# Side-chain replacements in a minibinder against a Campylobacterales protein

Our target was a Campylobacterales protein containing a dinitrogenase iron-molybdenum cofactor biosynthesis domain. The site combined a strand, neighbouring loops and helical segments, offering both hydrophobic and charged side chains.

Target sequence: MPCFMEKHWLSIQNFNLRRKKMKIAIPVKMNRENPPLAPLFGKAKWFAIVDNGEITIKENPANGGHEVVHWLASLGVNALIIQEMGRNPFDTVKQYETIRVFHGGFERILLDEALAKLEKHELIELNDEESRDAIINHHEKRHSSHDHEHGEGHHHHHHVG

Starting binder: SDRALESALRALERAARAGEDPRLIRLHGKYILLIVRRSSGKKRSARKALRFVRRMLRNPEFRKYRRQLRTLERNLERIIAQ

A model of the two together, with the target as the first chain:
């Protein structure tokens, strides 16, 4: 028979079951317990995959941010926590439409802290064009590209860091 | 907590001094509002943040971000008024 504690626990369980189940991918700096997030999504050597409360750290097999998104999608990932992400991986995420992107903040942060913030709804979801463009432009300013020397002027900072 | 709010306000100011994209400044504002809205002392936290934002609005150094800072100001005022 359920008691008060058991009814409360079952209510918490039912709430979690009614929420969309998230399989979360987070770029991390190393394969160890509670690693810090890796700031650069596409260059991260390791990804933490969180599924039903279990954390598995996998080596990134991909070359480039768009390939990383395809790989993560193939694993059934439908949520990301990232700090810096370029236009190509963001455009690839948009193609899937099933992947939500959360921002892990601007400072160094450990995996467990980022996951706790996600659970507490303390991370900003990058769910509008302005927020995504802010992250893309910030990322592109930190990376320069030699391939973009056509005098395009002042519209974007995609290739100047 | 008060530490999280102070850290977020300082991060906003640092980003503004660094000349960051106004869209990134707006993202910083979203973080500040999130922290305030989830605070146990929501109105007190909003007043603290509002004083900081108004100080920034008075500083000519941040004139470039007037629109983003006024948007944040208005949202903080709404929290206080509730």
């Amino acid at each position: 028979m359920p008691c008060f504690m058991e009814k409360h626990w079952l209510s918490i369980q039912n709430f979690n079951l009614r929420r969309k189940k998230m399989k979360i991918a987070i770029p991390v700096k190393m394969n160890r317990e509670n690693p810090p997030l890796a700031p650069l999504f596409g260059k991260a050597k390791w990804f933490a995959i969180v599924d039903n409360g279990e954390i598995t750290i996998k080596e990134n097999p991909a070359n480039g941010g768009h390939e990383v998104v395809h790989w993560l999608a193939s694993l059934g990932v439908n949520a990301l926590i990232i700090q810096e992400m370029g236009r190509n991986p963001f455009d690839t995420v948009k193609q899937y439409e099933t992947i939500r992107v959360f921002h892990g903040g601007f400072e160094r942060i450990l995996l467990d802290e980022a996951l706790a913030k996600l659970e507490k709804h303390e991370l900003i979801e990058l769910n509008d064009e302005e927020s995504r463009d802010a992250i893309i432009n910030h990322h592109e300013k930190r990376h320069s590209s030699h391939d973009h020397e056509h005098g395009e002027g002042h519209h974007h900072h995609h290739h100047v860091g | 907590s008060d530490r999280a709010l102070e850290s977020a306000l300082r991060a906003l100011e640092r980003a503004a001094r660094a000349g960051e994209d106004p869209r990134l400044i707006r993202l910083h504002g979203k973080y500040i509002l999130l922290i305030v809205r989830r605070s146990s002392g929501k109105k007190r936290s909003a007043r603290k943040a509002l004083r900081f934002v108004r100080r920034m609005l008075r500083n000519p150094e941040f004139r470039k971000y007037r629109r983003q800072l006024r948007t944040l100001e208005r949202n903080l005022e709404r929290i206080i008024a509730q």

All the structures and binding changes here came from computation, and none from laboratory measurement.

The 82-residue binder initially lay with its second helix across target residues H103, F106 and I124, reaching from K120 at one end to H138 at the other. Each mutant was built on the best design so far, which we will call the baseline, and compared with it. Replacements always refer to the binder.

## R26→E

Binder R26, in the second helix, packed against target E130 and formed a salt bridge with it. Computationally, the binder carrying R26→E bound unfavorably compared with the baseline.

The glutamate put a negative charge close to E130, and binder K30 lost its hydrogen bond to target S131. Trading attraction for repulsion probably accounted for the decline. We kept arginine.

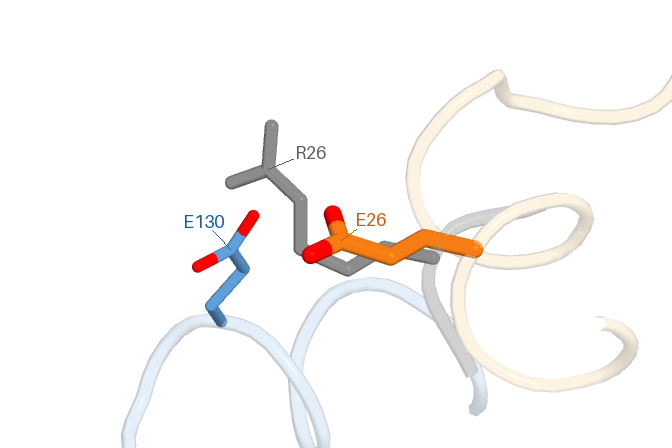
R26→E beside target E130, with the old side chain in gray, the new one in orange and target residues in blue. In every panel, a dashed line is a polar contact in that particular model; only those that persist from model to model count as bonds in the text.

## G19→W

G19, in the loop before the binder's second helix, only grazed target K141. The G19→W mutant was predicted to bind about as strongly as the baseline.

Tryptophan also just brushed K141, so its large ring apparently found little useful surface to cover. Glycine stayed.

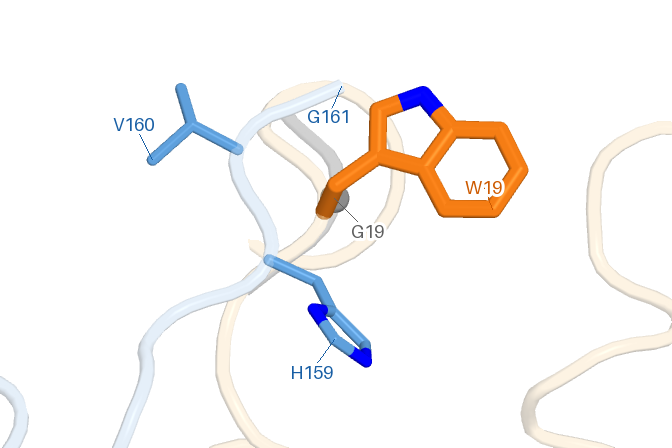
G19→W with target H159, V160 and G161.

## Y31→E

Midway along the second helix, Y31 packed against target H103, F106 and I124. It hydrogen-bonded to H103 and to the backbone of H103 and G105. The modelled complex between the target and the Y31→E mutant was tighter than the baseline's.

Glutamate kept a hydrogen bond to H103 and the packing against F106 and I124, while binder L27 gained contact with target L126. A carboxylate can be a good partner for histidine, but with the backbone bonds gone, the contacts did not fully explain the gain. This became the baseline.

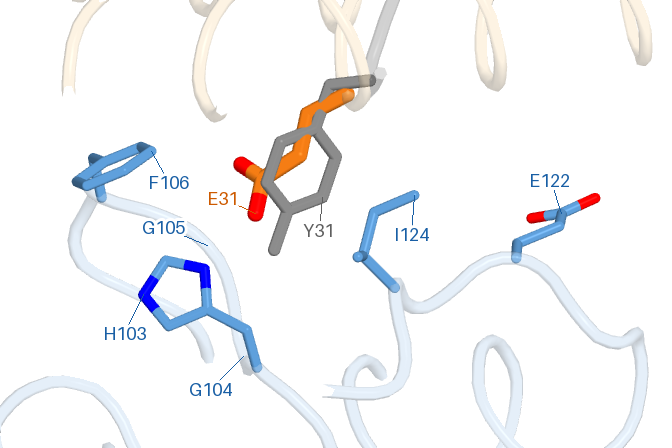
Y31→E among target H103, G105, F106 and I124.

## R38→M

Near the end of the second helix, R38 now hydrogen-bonded to the backbone of target H121 and packed against E122. In the calculations, the binder carrying R38→M bound comparably to the baseline.

Methionine kept the E122 packing without the hydrogen bond, suggesting that a long, flexible side chain was enough in this setting. The replacement was not carried forward.

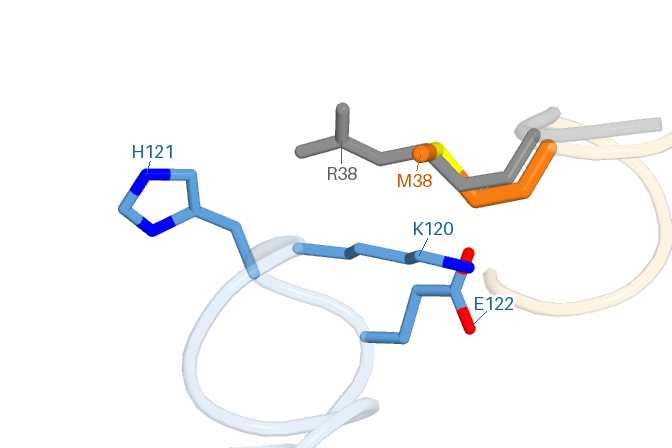
R38→M beside target K120, H121 and E122.

## L24→Y + E31→Y + L33→D + R38→K

All of these lay in the second helix. L24 packed against target F106, A134 and H138, and E31 bonded to H103 while touching F106 and I124. L33 had no stable partner on the target, and R38 met H121 and E122. The mutant was expected to bind more strongly than the baseline.

Y24 covered the same residues as leucine, and Y31 recovered its backbone bonds and H103 packing. K38 bonded to the backbone of target K120 and packed against H121, while D33 stayed out of contact. Binder R26 lost its salt bridge, and L27 left target L126. The aromatic rings may have improved the fit, but no single replacement could be credited. The whole set entered the baseline.

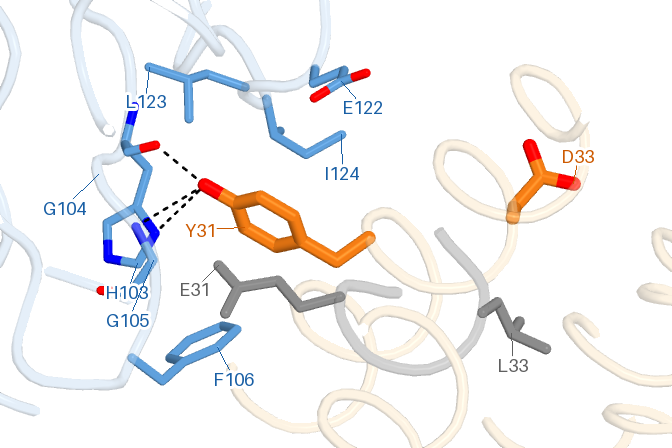
E31→Y + L33→D with target H103, G105, F106 and I124.

## L34→Y

One helical turn beyond binder residue 31, L34 rested against target E122 and I124. The complex with the L34→Y mutant was predicted to be far less tight than the baseline's.

Tyrosine bonded to the backbone of target H121 and packed against H121 and E122, but left I124. Binder Y31 gained packing on target G105 while losing a hydrogen bond to H103, and K38 lost its bond to the K120 backbone. The ring was probably too bulky here, unsettling its neighbours. Leucine remained.

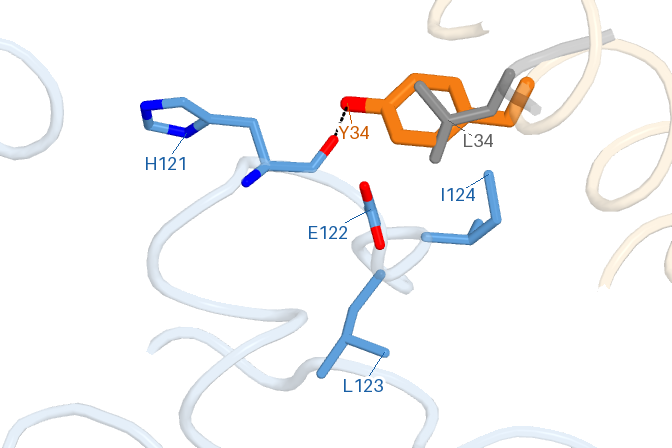
L34→Y alongside target H121, E122, L123 and I124.

## Y31→W

The restored Y31 again packed against target H103, F106 and I124, with hydrogen bonds to H103 and the nearby backbone. Computationally, the binder carrying Y31→W bound favorably compared with the baseline.

Tryptophan gave up the backbone bonds but retained a hydrogen bond to H103, and extended its packing to target G104, G105 and L123. Binder K38 gained contact with target E122, while L27 lost I124. The broad indole probably covered this patch better than tyrosine while still offering a polar group. W31 joined the baseline.

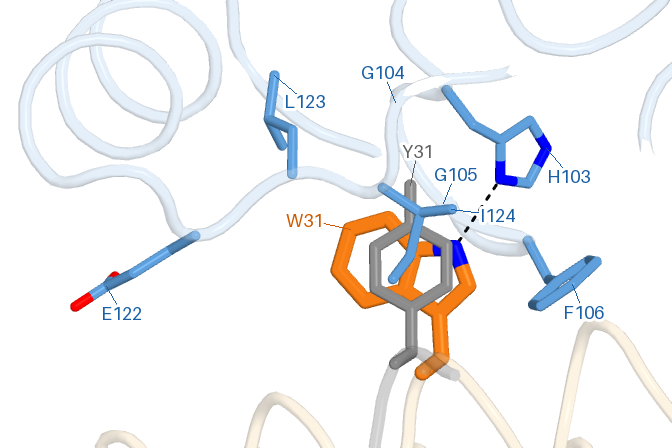
Y31→W against target H103, G104, G105, F106, L123 and I124.

## R26→E on the W31 baseline

By now, binder R26 made only glancing contact with target E130. In this setting, the R26→E mutant was predicted to bind much less strongly than the baseline.

The binder adopted a different pose, with no lasting target contact for E26. Even without a salt bridge to lose, negative charge near the target's acidic D128 and E130 may have disfavored the earlier arrangement. Arginine was retained.

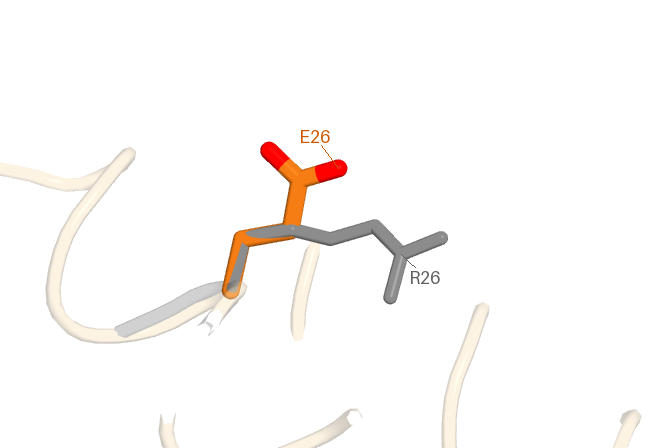
R26→E with the old binder laid onto the new pose and no target residue close enough to draw.

## E20→M

E20, in the binder's loop, hydrogen-bonded to target H138. The computed complex with the E20→M mutant was less tight than the baseline's.

Methionine packed against H138 instead, and binder R26 regained its salt bridge with target E130, which did not compensate. This histidine seemed to prefer a polar partner at position 20, so glutamate stayed.

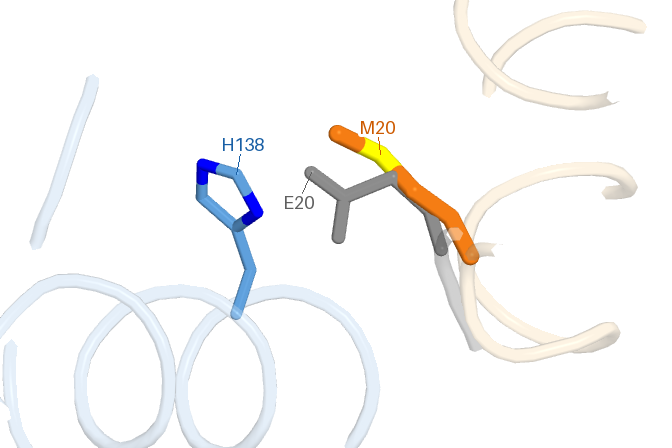
E20→M beside target H138.

## K30→Y

K30, in the second helix, packed against target I124, formed a salt bridge with D128 and hydrogen-bonded to S131. In the model, the binder carrying K30→Y bound unfavorably compared with the baseline.

Tyrosine only skimmed I124 and lost both polar interactions, although the salt bridge from binder R26 to target E130 returned. Lysine probably suited this spot because its hydrocarbon stem could cover I124 while its charged tip reached the polar residues. We kept it.

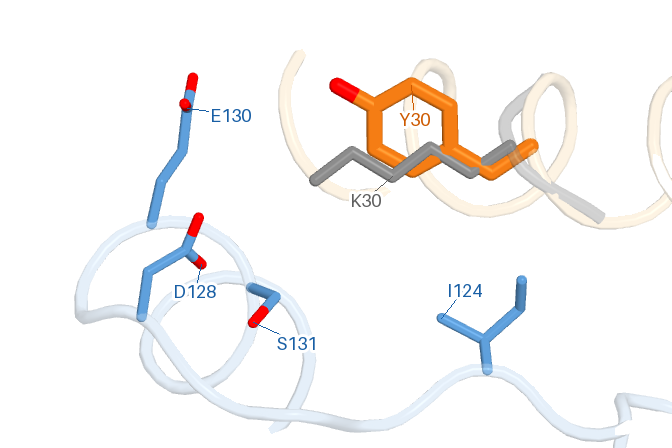
K30→Y among target I124, D128, E130 and S131.

## R14→Q

From the binder's first helix, R14 formed a salt bridge with target E107. The R14→Q mutant was expected to bind far less strongly than the baseline.

Glutamine made no consistent target contact, and the losses spread. Binder Y24 left target A134, K30 lost its hydrogen bond to S131, and W31 lost its bond to H103. This suggested a wider disturbance in how the binder sat. R14 remained.

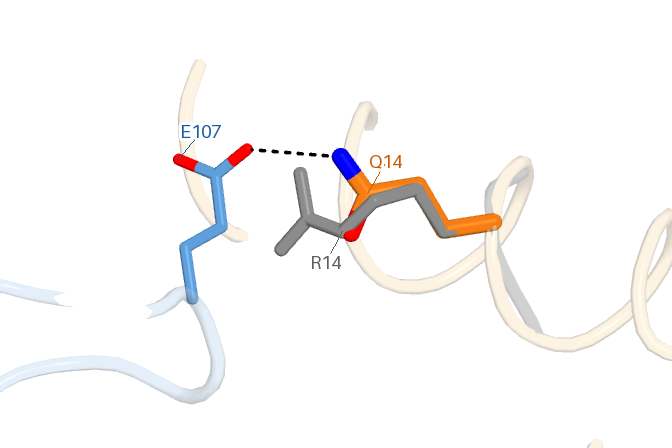
R14→Q near target E107, with the old binder laid onto the new pose.

## R14→F

This replacement also removed the arginine that paired with target E107. The complex with the R14→F mutant was predicted to be about as tight as the baseline's.

Phenylalanine had no steady partner either, yet the other contacts survived. Loss of the salt bridge alone therefore could not explain the glutamine result, and the contacts did not reveal why the two differed. The baseline was unchanged.

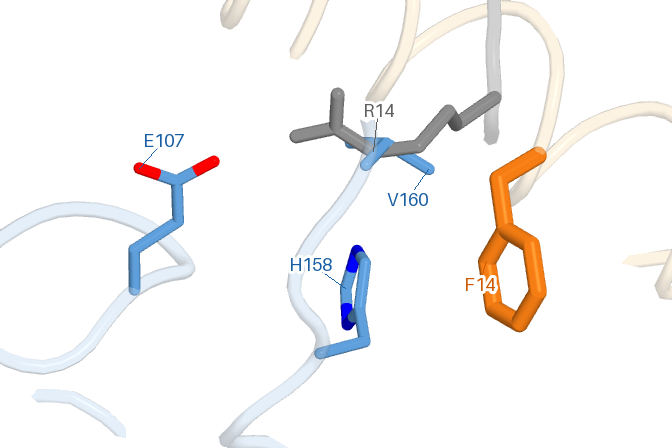
R14→F with target E107, H158 and V160.

## E20→P + R23→K + L34→M + K38→Y

Loop residue E20 bonded to target H138. In the second helix, R23 packed against target E130, D133 and A134, and L34 against E122, L123 and I124. K38 bonded to the K120 backbone and touched H121 and E122. Computationally, this mutant bound very unfavorably compared with the baseline.

No reliable pose emerged, so there were no new contacts to interpret. Altering both ends of the interface may have been too disruptive, but we could not single out a cause. None was kept.

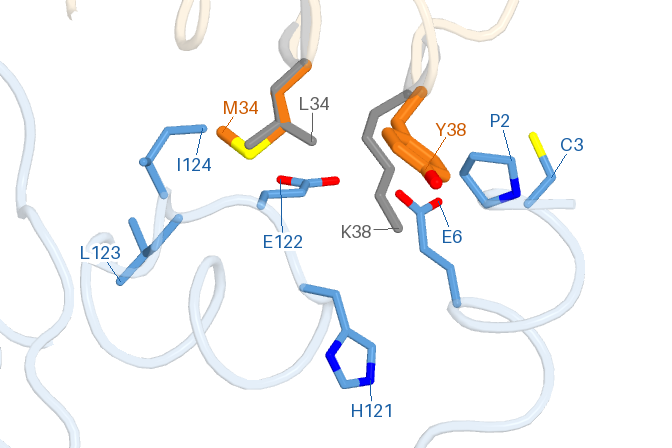
L34→M + K38→Y laid onto the earlier design's pose, near target H121, E122, L123 and I124.

## K38→L

At the end of the binder's contact surface, K38 hydrogen-bonded to the backbone of target K120 and packed against H121 and E122. The K38→L mutant was predicted to bind less strongly than the baseline.

Leucine retained only the E122 contact, and binder L34 lost target L123. Methionine had been tolerated on an earlier baseline without a hydrogen bond, so leucine's shorter, branched shape may have mattered more than its lack of polarity. Lysine stayed.

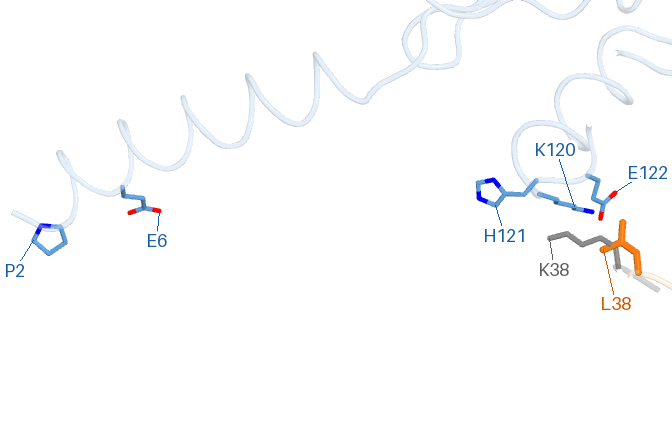
K38→L beside target K120, H121 and E122.

## E20→D + D21→P + L27→M + L34→F

In the loop, E20 and D21 hydrogen-bonded to target H138 and N137, respectively. In the second helix, L27 packed against target F106 and I135, and L34 against E122, L123 and I124. The modelled complex with this mutant was much less tight than the baseline's.

The binder could not be placed with confidence. Proline could have distorted the loop, or phenylalanine crowded position 34, but neither effect was isolated. The set was dropped.

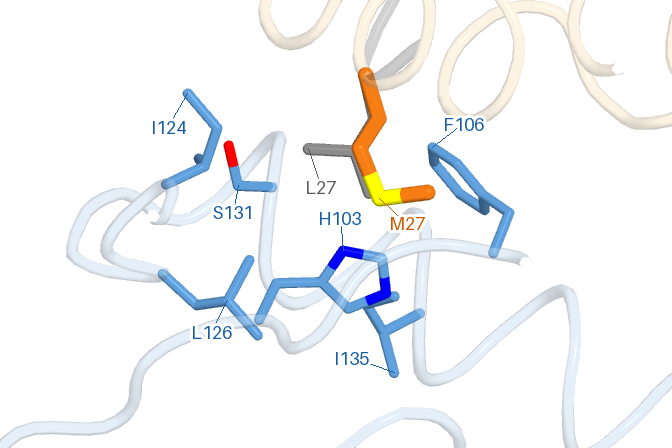
L27→M laid onto the earlier design's pose, among target F106, I124, L126 and I135.

## Y24→L + R26→N + L27→Y + K38→Y

Along the second helix, Y24 covered target F106, A134 and H138, while R26 grazed E130. L27 packed against target F106 and I135, and K38 met K120, H121 and E122. In the calculations, the binder carrying these replacements bound far less favorably than the baseline.

Again the pose was uncertain. Tyrosine may have been too large for the hydrophobic space around binder position 27, although the accompanying replacements left that unresolved. The baseline stood.

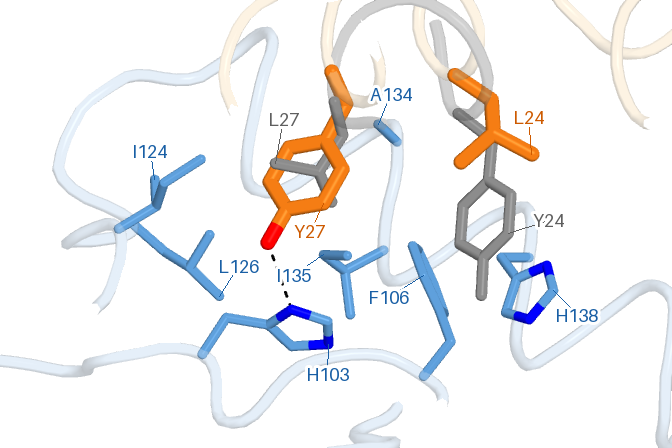
L27→Y + Y24→L with target F106, A134, I135 and H138.

## R26→Y + H28→N + K38→R + K42→E

In the second helix, R26 brushed target E130, H28 packed against F106, and K38 engaged the stretch from K120 to E122. K42, in the third helix, had no stable target contact. The mutant was predicted to bind much less strongly than the baseline.

Y26 bonded to target D128 and packed against E130, and N28 still touched F106. R38 packed against H121 and bonded to its backbone, E42 remained out of contact, and binder L27 gained target A134. These contacts did not explain so large a decline. The replacements were discarded.

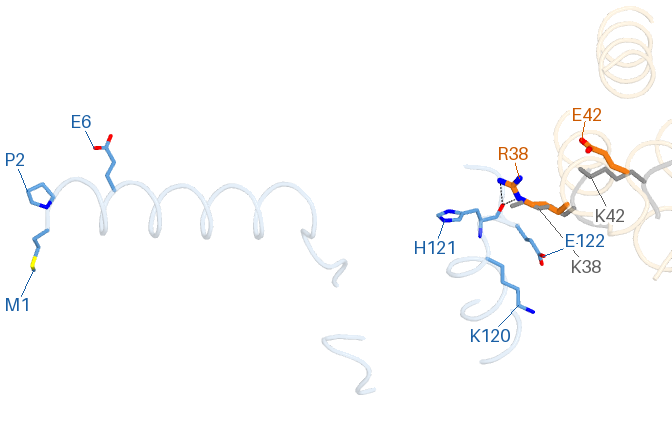
K38→R + K42→E near target K120, H121 and E122.

## The resulting design and what the target favors

The best design was the baseline established by Y31→W, which differed from the start by L24→Y + Y31→W + L33→D + R38→K. Its interface was modelled with confidence, and it was predicted to bind far more strongly than the starting binder.

Final binder: SDRALESALRALERAARAGEDPRYIRLHGKWIDLIVRKSSGKKRSARKALRFVRRMLRNPEFRKYRRQLRTLERNLERIIAQ

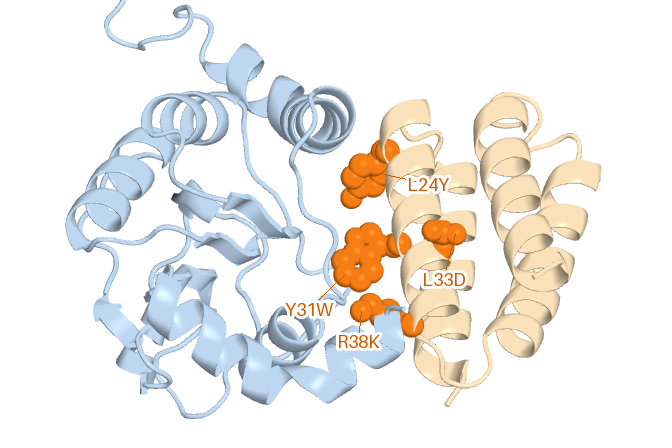
The final complex, with the target in pale blue, the binder in pale orange and side chains that differ from the start as orange spheres.

The predictions favored an interface carried by the binder's second helix. Tryptophan at position 31 covered target H103 through F106, along with L123 and I124, while bonding to H103, an interaction shared by every residue tried there. Leucine suited position 34, against the target's E122 to I124. Binder Y24, L27 and H28 gathered around target F106, though their individual contributions were never isolated.

Around this core, the predictions favored lysine at binder position 30 for target D128 and S131, glutamate at 20 for H138, and a long, flexible side chain at 38. They argued against negative charge at 26, tyrosine at 30 or 34, methionine at 20 and leucine at 38. Position 14 accepted arginine or phenylalanine but not glutamine, and extra bulk at 19 brought no computed benefit.